Q: What surface of the target does this binder cover?

A: The target is a bacterial glyoxalase/bleomycin resistance protein/dioxygenase. The binder, a nanobody, covers a helix near its C-terminus and the neighbouring strands and loops. All structures and binding effects here are computed rather than measured, and may be mistaken.

Q: These are the sequences, numbered sequentially rather than by an antibody scheme.

Target: MKRFHIALAVANLDDSIADYSRRLGQPPSAIVPGKYAMWRTDLLNFSINETPAQAGQLRHVGFEDDSAAAYSSSVDVNGLEWELFSAAEQDARIVSTYGKAVRSTPL

Starting binder: EVQLVESGGGVVQPGGSLRLSCVASRIDVSDVPMAWYRQTPGNQRDWLATIGIKGPNLYADSVKGRFTVSRDNAKNTVYLQMNSLRPEDTALYYCRDEDDLYWGQGTLVTVSS

Computed backbone of the complex, before any changes:
């Protein structure tokens, strides 16, 4: 399974969760209050970080890919960062950083 | 603005050890997910380890058991202890602030006989 990953900086996490949940048609797959939220749809891994000074900026893109052996990143010809990671690896990073997240999905 | 300065790289024989340091400014390393990566010429940056905040440290399979991460909050510094080094570990090593997406300049590790 492969999802396209988009990571954005946002000004206010709660307002953004409400807006993006409506646009994506589902609640977040993981929430860390005051810091982070992430949605896994059929095709998309969409994450947001609360960093008001950078609100609206694209942080990076990439692929969530079940076949990824490890997290990696590269920079394209325009300076945009591209990540590669598995869903399990992303979930482990959330636990490592935050202990546990509110409302995780089975994946 | 966040600044990350890596040091401690050098030339070491196979089986040897090195400790890399990353001194941070304008962030608190105890509150930000810090990680170590490495890169060889022409390749992507490979993740090695993440220093846990509220959960355990994480390691890539290629370095698990040989590398350990730690931090010293009083010095606002994170470390990568590298043991049992192999020629394949030769790379430019970076620390990274995973929240703010800042990279250091890198420190070179060369493992050769």
């Amino acid at each position: 399974m492969k999802r396209f990953h988009i990571a954005l900086a946002v000004a206010n996490l709660d307002d953004s969760i409400a807006d993006y949940s409506r646009r994506l048609g589902q609640p977040p797959s993981a929430i860390v209050p005051g810091k982070y939220a992430m949605w896994r749809t059929d095709l998309l891994n969409f994450s947001i970080n609360e960093t008001p000074a950078q609100a609206g900026q694209l942080r990076h893109v990439g692929f969530e890919d079940d076949s990824a052996a490890a997290y990696s990143s590269s920079v394209d010809v325009n300076g945009l960062e591209w990540e590669l990671f598995s869903a399990a690896e992303q979930d482990a990073r959330i636990v490592s950083t935050y202990g546990k997240a509110v409302r995780s999905t089975p994946l | 603005e966040v600044q990350l300065v890596e040091s401690g790289g050098g030339v070491v024989q196979p089986g040897g050890s090195l400790r890399l340091s990353c001194v941070a400014s304008r962030i608190d390393v105890s509150d930000v997910p810090m990680a170590w990566y490495r890169q060889t010429p022409g390749n992507q940056r490979d993740w090695l380890a993440t220093i846990g905040i509220k959960g355990p440290n994480l390691y890539a399979d290629s370095v698990k058991g040989r590398f350990t991460v730690s931090r010293d909050n009083a010095k606002n510094t994170v470390y990568l202890q590298m043991n049992s080094l192999r020629p394949e570990d030769t790379a430019l090593y970076y620390c990274r602030d995973e929240d703010d997406l800042y990279w250091g300049q890198g420190t070179l590790v060369t493992v050769s006989s």

How do they meet?

A: The binder's CDR2 loop lies against the target's helix, with several backbone hydrogen bonds to Ser96. Framework residues Arg45 and Trp47 pair backbone to backbone with the target's Ser73 and Tyr71, and CDR3 reaches the target's Arg59, Glu81 and Arg93. Each candidate carries a replacement in the binder and is compared with the parent, the best design up to that point.

Q: True or false: Leu58Arg, in CDR2, weakens predicted binding.

A: True, and the candidate is dropped. Leucine packs against Ala92, Arg93 and Ser96 on the target's helix. With arginine, no reliable pose emerges. A positive charge beside the target's Arg93 may be unwelcome, but that is an inference.

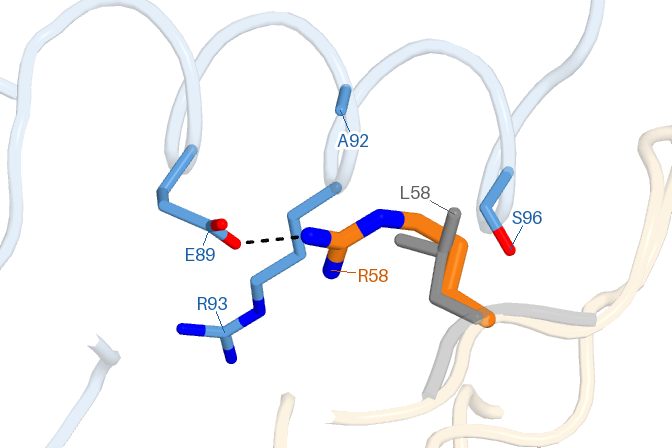
Leu58Arg near the target's Glu89, Ala92, Arg93 and Ser96, with the old side chain gray, the new one orange and target residues blue. In every panel, a dashed line is a polar contact in that particular model; the description keeps to bonds found in a majority of the models.

Q: Would you expect Asp99Tyr, in CDR3, to help the binder engage the target?

A: No, predicted engagement seems unaffected. Both residues make a backbone hydrogen bond to the target's Arg59. Tyrosine also rests against the target's Asn49 and Thr51 and hydrogen-bonds to the backbone of Glu50, yet these additions bring no clear gain. Aspartate stays.

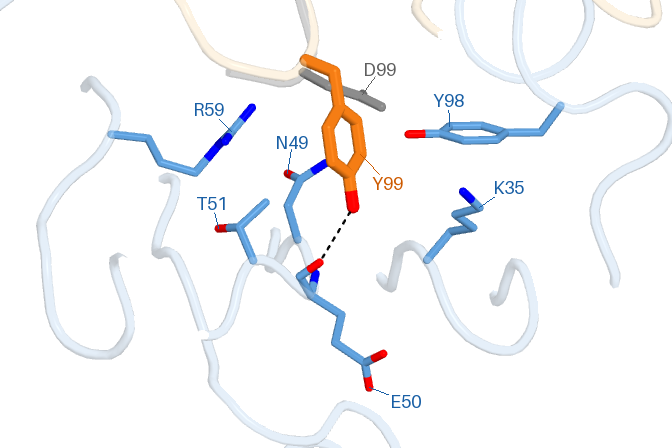
Asp99Tyr with the target's Asn49, Glu50, Thr51 and Arg59.

Q: Does Asp100Gly, also in CDR3, favour binding or disfavour it?

A: The prediction disfavours it, so the parent stands. Asp100 has no steady contact with the target, and the glycine candidate cannot be placed with confidence. Contacts do not explain this, though glycine might loosen the loop.

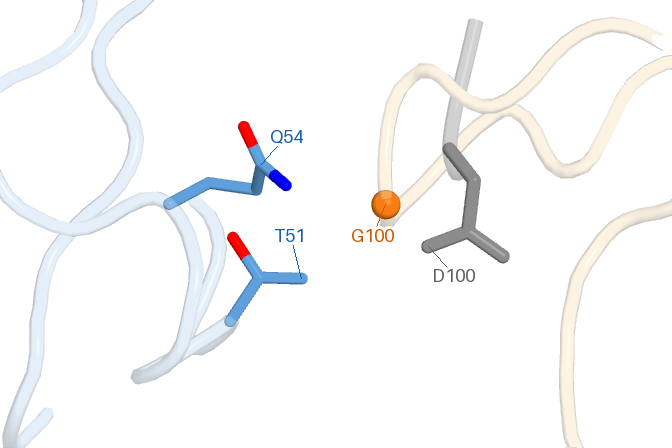
Asp100Gly near the target's Thr51 and Gln54.

Q: True or false: Leu58Phe makes this a weaker binder.

A: True, it is predicted to be weaker and is not kept. Leucine's fit against the target's Ala92, Arg93 and Ser96 gives way to an uncertain pose. This parent may not accommodate the larger, stiffer ring.

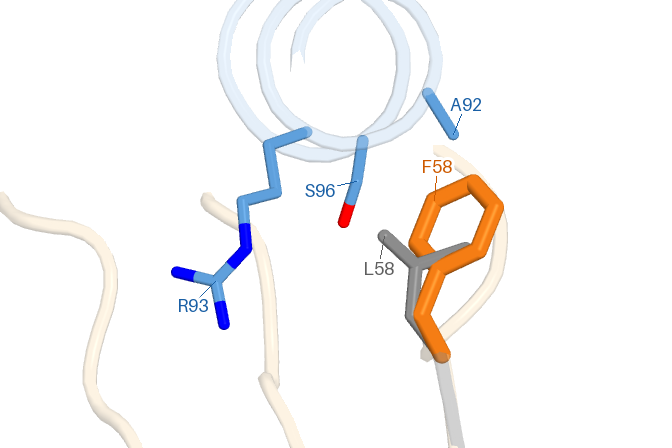
Leu58Phe, laid onto the parent's pose, with the target's Ala92, Arg93 and Ser96.

Q: Would you expect Ile53Phe, in CDR2, to help?

A: No, the modelled binding is much the same. Either side chain lies against the target's Thr97 while the backbone bonds to Ser96, although the binder's Gly55 loses its own bond to Ser96. The ring seems to do isoleucine's job, and the parent is unchanged.

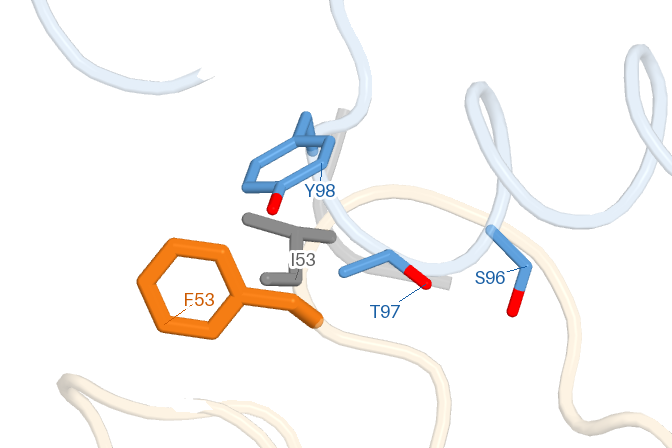
Ile53Phe with the target's Ser96, Thr97 and Tyr98.

Q: Does Ile53Ser favour binding or disfavour it?

A: It is predicted to disfavour it, and isoleucine stays. No dependable pose is found, so the fate of the contacts with the target's Ser96 and Thr97 is unclear. Since phenylalanine is tolerated and small, polar serine is not, the position probably needs hydrophobic bulk.

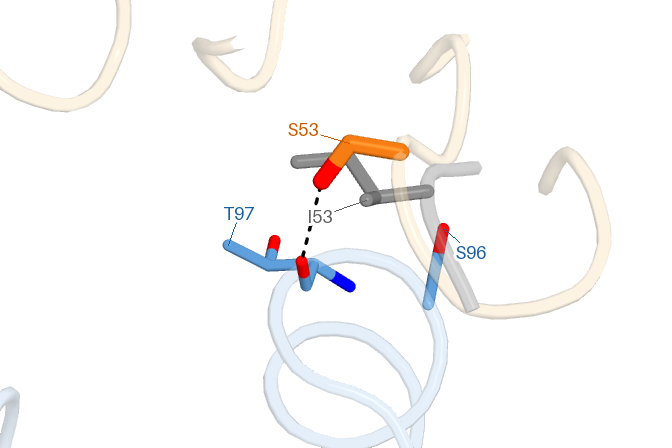
Ile53Ser with the target's Ser96 and Thr97.

Q: True or false: Arg96Tyr, in CDR3, weakens binding.

A: False, predicted binding becomes far stronger, and this candidate is the new parent. Arginine forms a salt bridge with the target's Glu81, which tyrosine only grazes. The gains lie elsewhere: the binder's Tyr37 and Trp47 now pack against the target's Ser73, and Tyr37 hydrogen-bonds to it. The binder's Asp99 loses its backbone bond to the target's Arg59. Tyrosine may let the framework settle better onto the strand, outweighing the lost salt bridge.

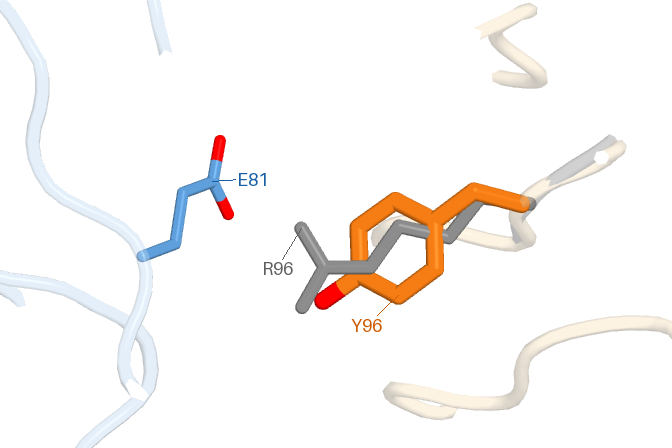
Arg96Tyr and the target's Glu81, with the old binder laid onto the new pose.

Q: Would you expect Glu98Asp, in CDR3, to help engagement?

A: No, the prediction hardly moves, and glutamate stays. The shorter acid keeps the backbone bond to the target's Arg59 and adds a salt bridge to it, but sits close to the target's negatively charged Glu81. Attraction and repulsion may cancel. The binder's Lys54 also loses touch with the target's Thr97.

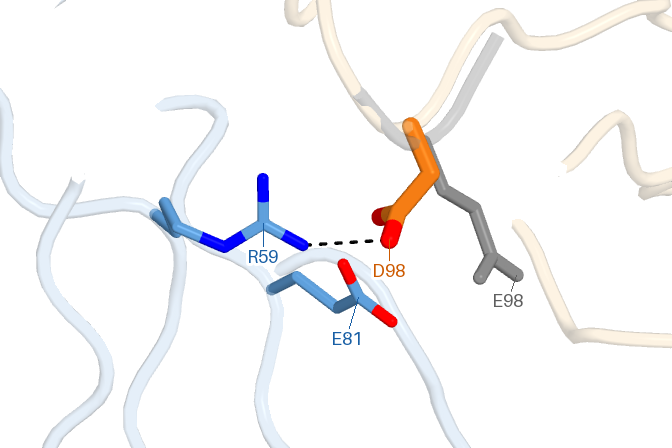
Glu98Asp with the target's Arg59 and Glu81.

Q: Does Lys54Tyr, in CDR2, favour binding or disfavour it?

A: The prediction favours it, and the candidate becomes the parent. Lysine lies against the target's Thr97, Tyr98 and Gly99. Tyrosine keeps the last two and the backbone bond to Ser96, while the binder's Ile53 also comes away from Thr97. Contacts alone do not explain the gain, but a rigid ring may cover the helix end better than a flexible, charged chain.

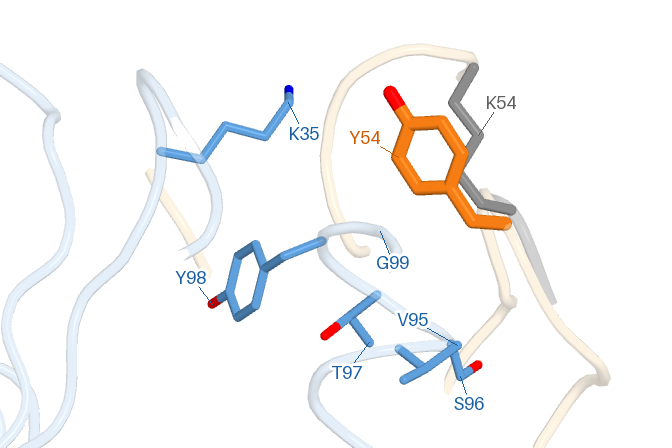
Lys54Tyr with the target's Ser96, Thr97, Tyr98 and Gly99.

Q: True or false: on this parent, Leu58Arg weakens binding.

A: True, it is again predicted to be weaker and is set aside. Arginine trades leucine's packing against the target's Arg93 for a salt bridge with Glu89. The binder's Ile53 switches its backbone bond from the target's Ser96 to Thr97, and Pro56 loses its bond to Ser96. The binder's Asp99 gains bonds to the target's Arg59 and Tyr98 but leaves Thr51. The new polar contacts apparently do not repay the disturbance along the helix.

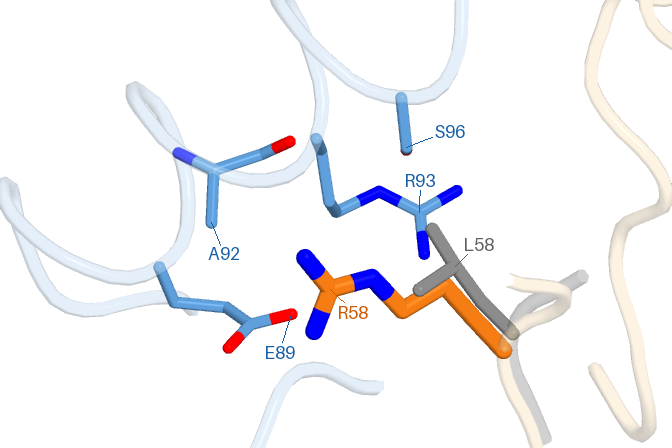
Leu58Arg with the target's Glu89, Ala92, Arg93 and Ser96.

Q: Would you expect Gly52Leu, in CDR2, to help?

A: No, it should hinder engagement severely, so glycine stays. Glycine just brushes the target's Ser96, whereas leucine presses against it, as the binder's Tyr54 now does. Although the binder's Asp99 regains its bond to the target's Arg59, Thr50 and Leu58 lose hold of the target's Arg93, and Pro56 loses its bond to Ser96. The added bulk probably wedges the loop out of position.

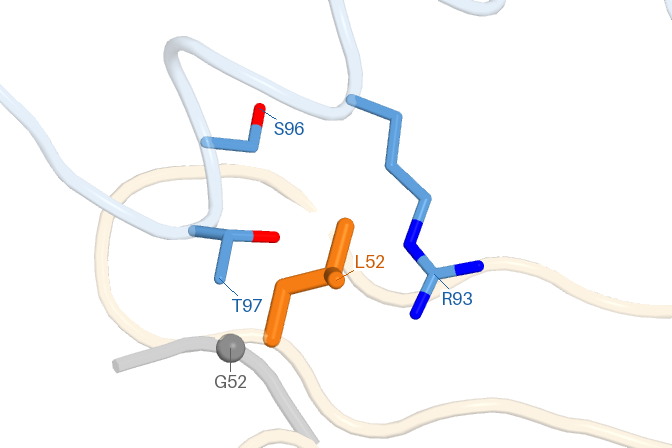
Gly52Leu with the target's Arg93, Ser96 and Thr97.

Q: Does Gly55Arg, in the same loop, favour binding or disfavour it?

A: It strongly disfavours predicted binding and is discarded. Glycine makes a backbone hydrogen bond with the target's Ser96, and with arginine the binder's placement is uncertain. The turn may need glycine's backbone freedom, or simply lack room for a long side chain.

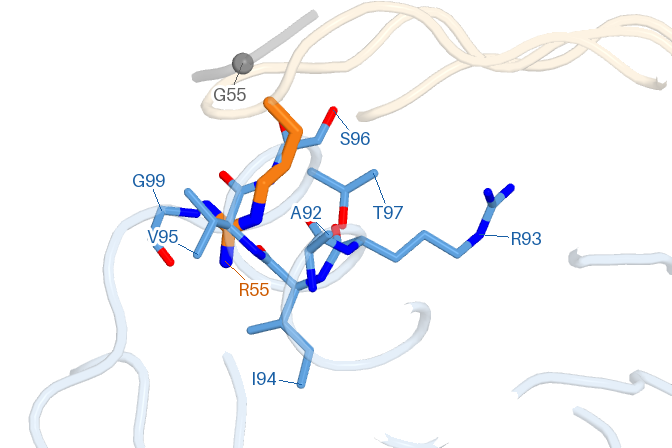
Gly55Arg, laid onto the parent's pose, with the target's Ala92, Arg93, Val95 and Ser96.

Q: True or false: Leu58Phe weakens binding on the current parent.

A: False, predicted binding is stronger, and phenylalanine is carried forward. Leucine here packs only against the target's Arg93, while the ring spans Arg93 and Ser96. The same replacement does worse on the starting binder, so Arg96Tyr, Lys54Tyr or both presumably change how this position meets the helix.

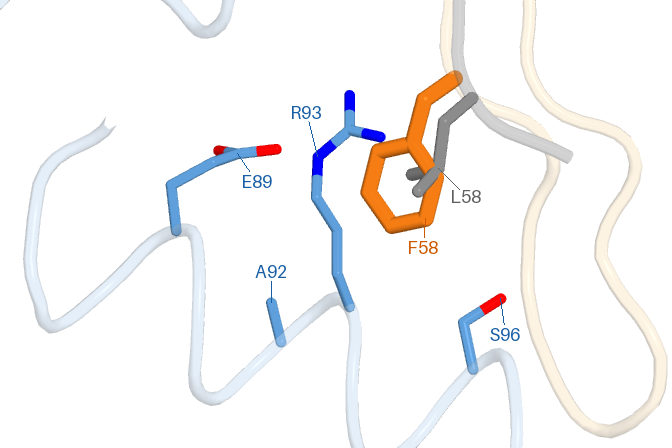
Leu58Phe with the target's Glu89, Ala92, Arg93 and Ser96.

Q: Would you expect Phe58Val to help the binder engage?

A: No, it should be a major hindrance, and phenylalanine stays. Where the ring covers the target's Arg93 and Ser96, valine scarcely reaches Arg93. The binder's Trp47 also loses the target's Arg93, Pro56 loses its bond to Ser96, and Asp99 swaps packing on Thr51 for a bond to Arg59. Valine is hydrophobic but seems too short.

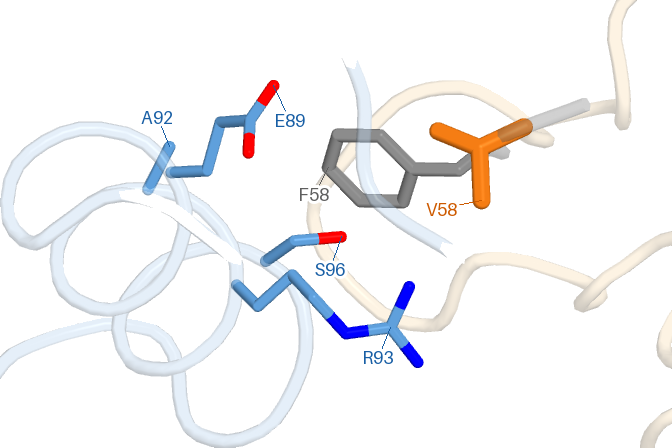
Phe58Val with the target's Glu89, Ala92, Arg93 and Ser96.

Q: Does Gly52Ser favour binding or disfavour it?

A: The prediction disfavours it, so the parent remains. Serine fills in against the target's Ser96, which glycine hardly meets. But the binder's Ile53 and Pro56 lose their backbone bonds to that residue, and Thr50 loses its bond to the target's Arg93. Even a small side chain appears to crowd this spot.

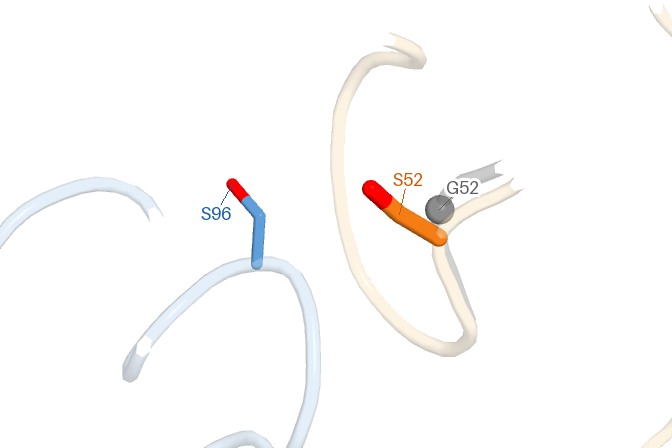
Gly52Ser with the target's Ser96.

Q: True or false: Pro56Glu, in CDR2, makes a weaker binder.

A: True, it is predicted to be far weaker and is not adopted. Proline's backbone hydrogen-bonds to the target's Ser96, while glutamate makes only glancing contact. The binder's Thr50, Ile53 and Tyr54 lose contacts with the target's Arg93, Ser96 and Thr97, respectively. Proline's rigidity probably holds the loop in shape.

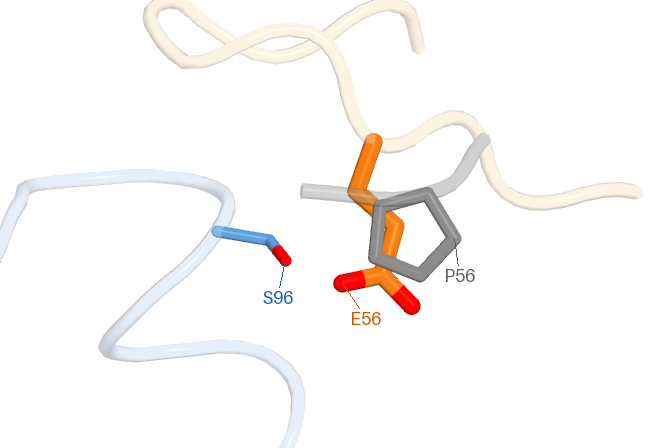
Pro56Glu with the target's Ser96.

Q: Would you expect Leu101Glu, in CDR3, to help?

A: No, it should hinder engagement greatly, and leucine stays. Leucine nestles against the target's Gln57 and Arg59. Glutamate keeps only the packing on Arg59, without forming a salt bridge, and the binder's Asp99 leaves the target's Thr51. The site seems to prefer nonpolar cover to an opposite charge.

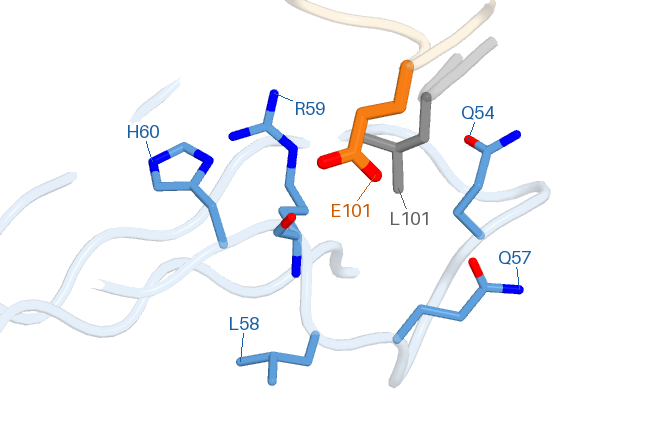
Leu101Glu with the target's Gln57, Leu58, Arg59 and His60.

Q: Does Gly52Gln favour binding or disfavour it?

A: It heavily disfavours modelled binding, and glycine is retained. Unlike glycine, glutamine packs against the target's Ser96 and hydrogen-bonds to Thr97. However, the binder's Ile53 and Gly55 lose their bonds to Ser96, and Thr50 loses its bond to the target's Arg93. Leucine and glutamine both cost more than serine, which points to size as the problem.

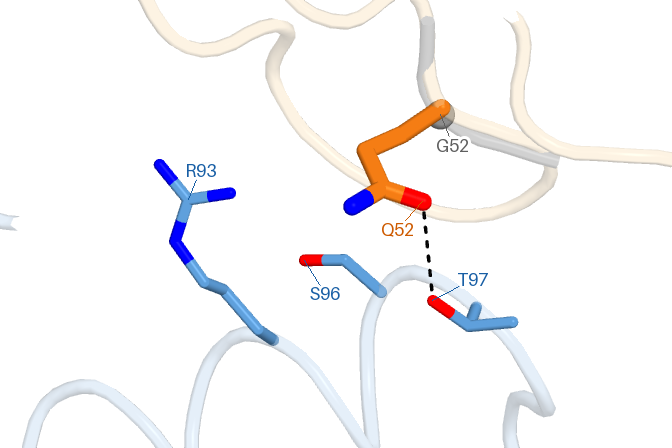
Gly52Gln with the target's Arg93, Ser96 and Thr97.

Q: True or false: Leu101Phe weakens binding.

A: True, the prediction is weaker, and the parent stands. Phenylalanine keeps leucine's contacts with the target's Gln57 and Arg59 and adds Gln54, while the binder's Asp99 gains a salt bridge to Arg59. These contacts do not account for the decline; leucine's shape may just fit better.

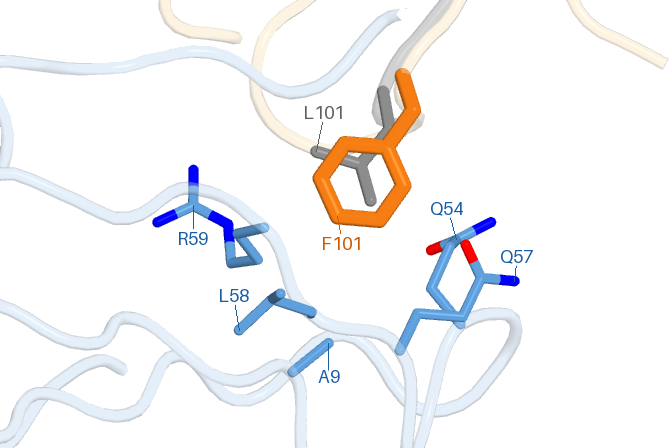
Leu101Phe with the target's Gln54, Gln57, Leu58 and Arg59.

Q: Which design is best overall?

A: The one carrying Lys54Tyr/Leu58Phe/Arg96Tyr. It is predicted to bind far better than the starting binder, with a confidently modelled interface.

Final binder: EVQLVESGGGVVQPGGSLRLSCVASRIDVSDVPMAWYRQTPGNQRDWLATIGIYGPNFYADSVKGRFTVSRDNAKNTVYLQMNSLRPEDTALYYCYDEDDLYWGQGTLVTVSS

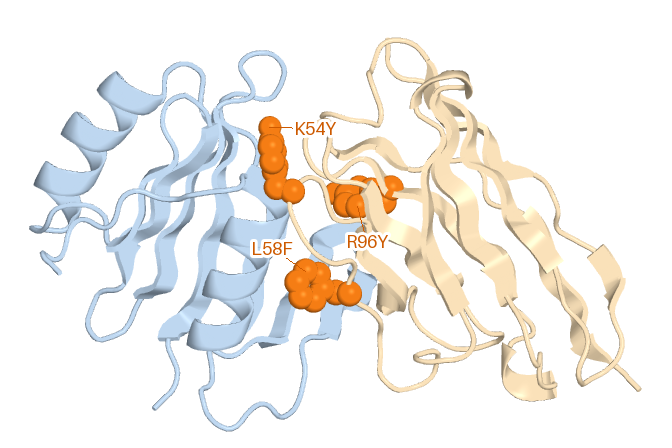
The whole final complex, with the target pale blue, the binder pale orange and the side chains that differ from the start as orange spheres.

Q: What does this target want from a binder?

A: The predictions favour a CDR2 whose backbone, from Ile53 to Pro56, hydrogen-bonds to the target's Ser96, while the binder's Thr50 bonds to the target's Arg93. That arrangement appears to need glycine at binder positions 52 and 55, proline at 56 and hydrophobic bulk at 53. Tyrosine at 54 covers the helix end. Phenylalanine at 58 covers the target's Arg93 and Ser96, though it helps only in the design that already has both new tyrosines.

On the strand, the binder's Tyr37 hydrogen-bonds to the target's Ser73 and Glu81. Its Arg45 and Trp47 now pair with the target's Val75 and Ser73, two residues along from their starting partners, and its Trp103 rests on Val75. In CDR3, the predictions favour tyrosine over arginine at 96, aspartate over glycine at 100, and leucine at 101 against the target's Gln57 and Arg59. Positions 98 and 99 tolerate the replacements tried.

They disfavour any side chain tried at 52, serine at 53, arginine at 55, glutamate at 56, arginine or valine at 58, and glutamate or phenylalanine at 101. Above all, they argue against gaining a salt bridge or extra packing at the cost of the backbone bonds to the helix.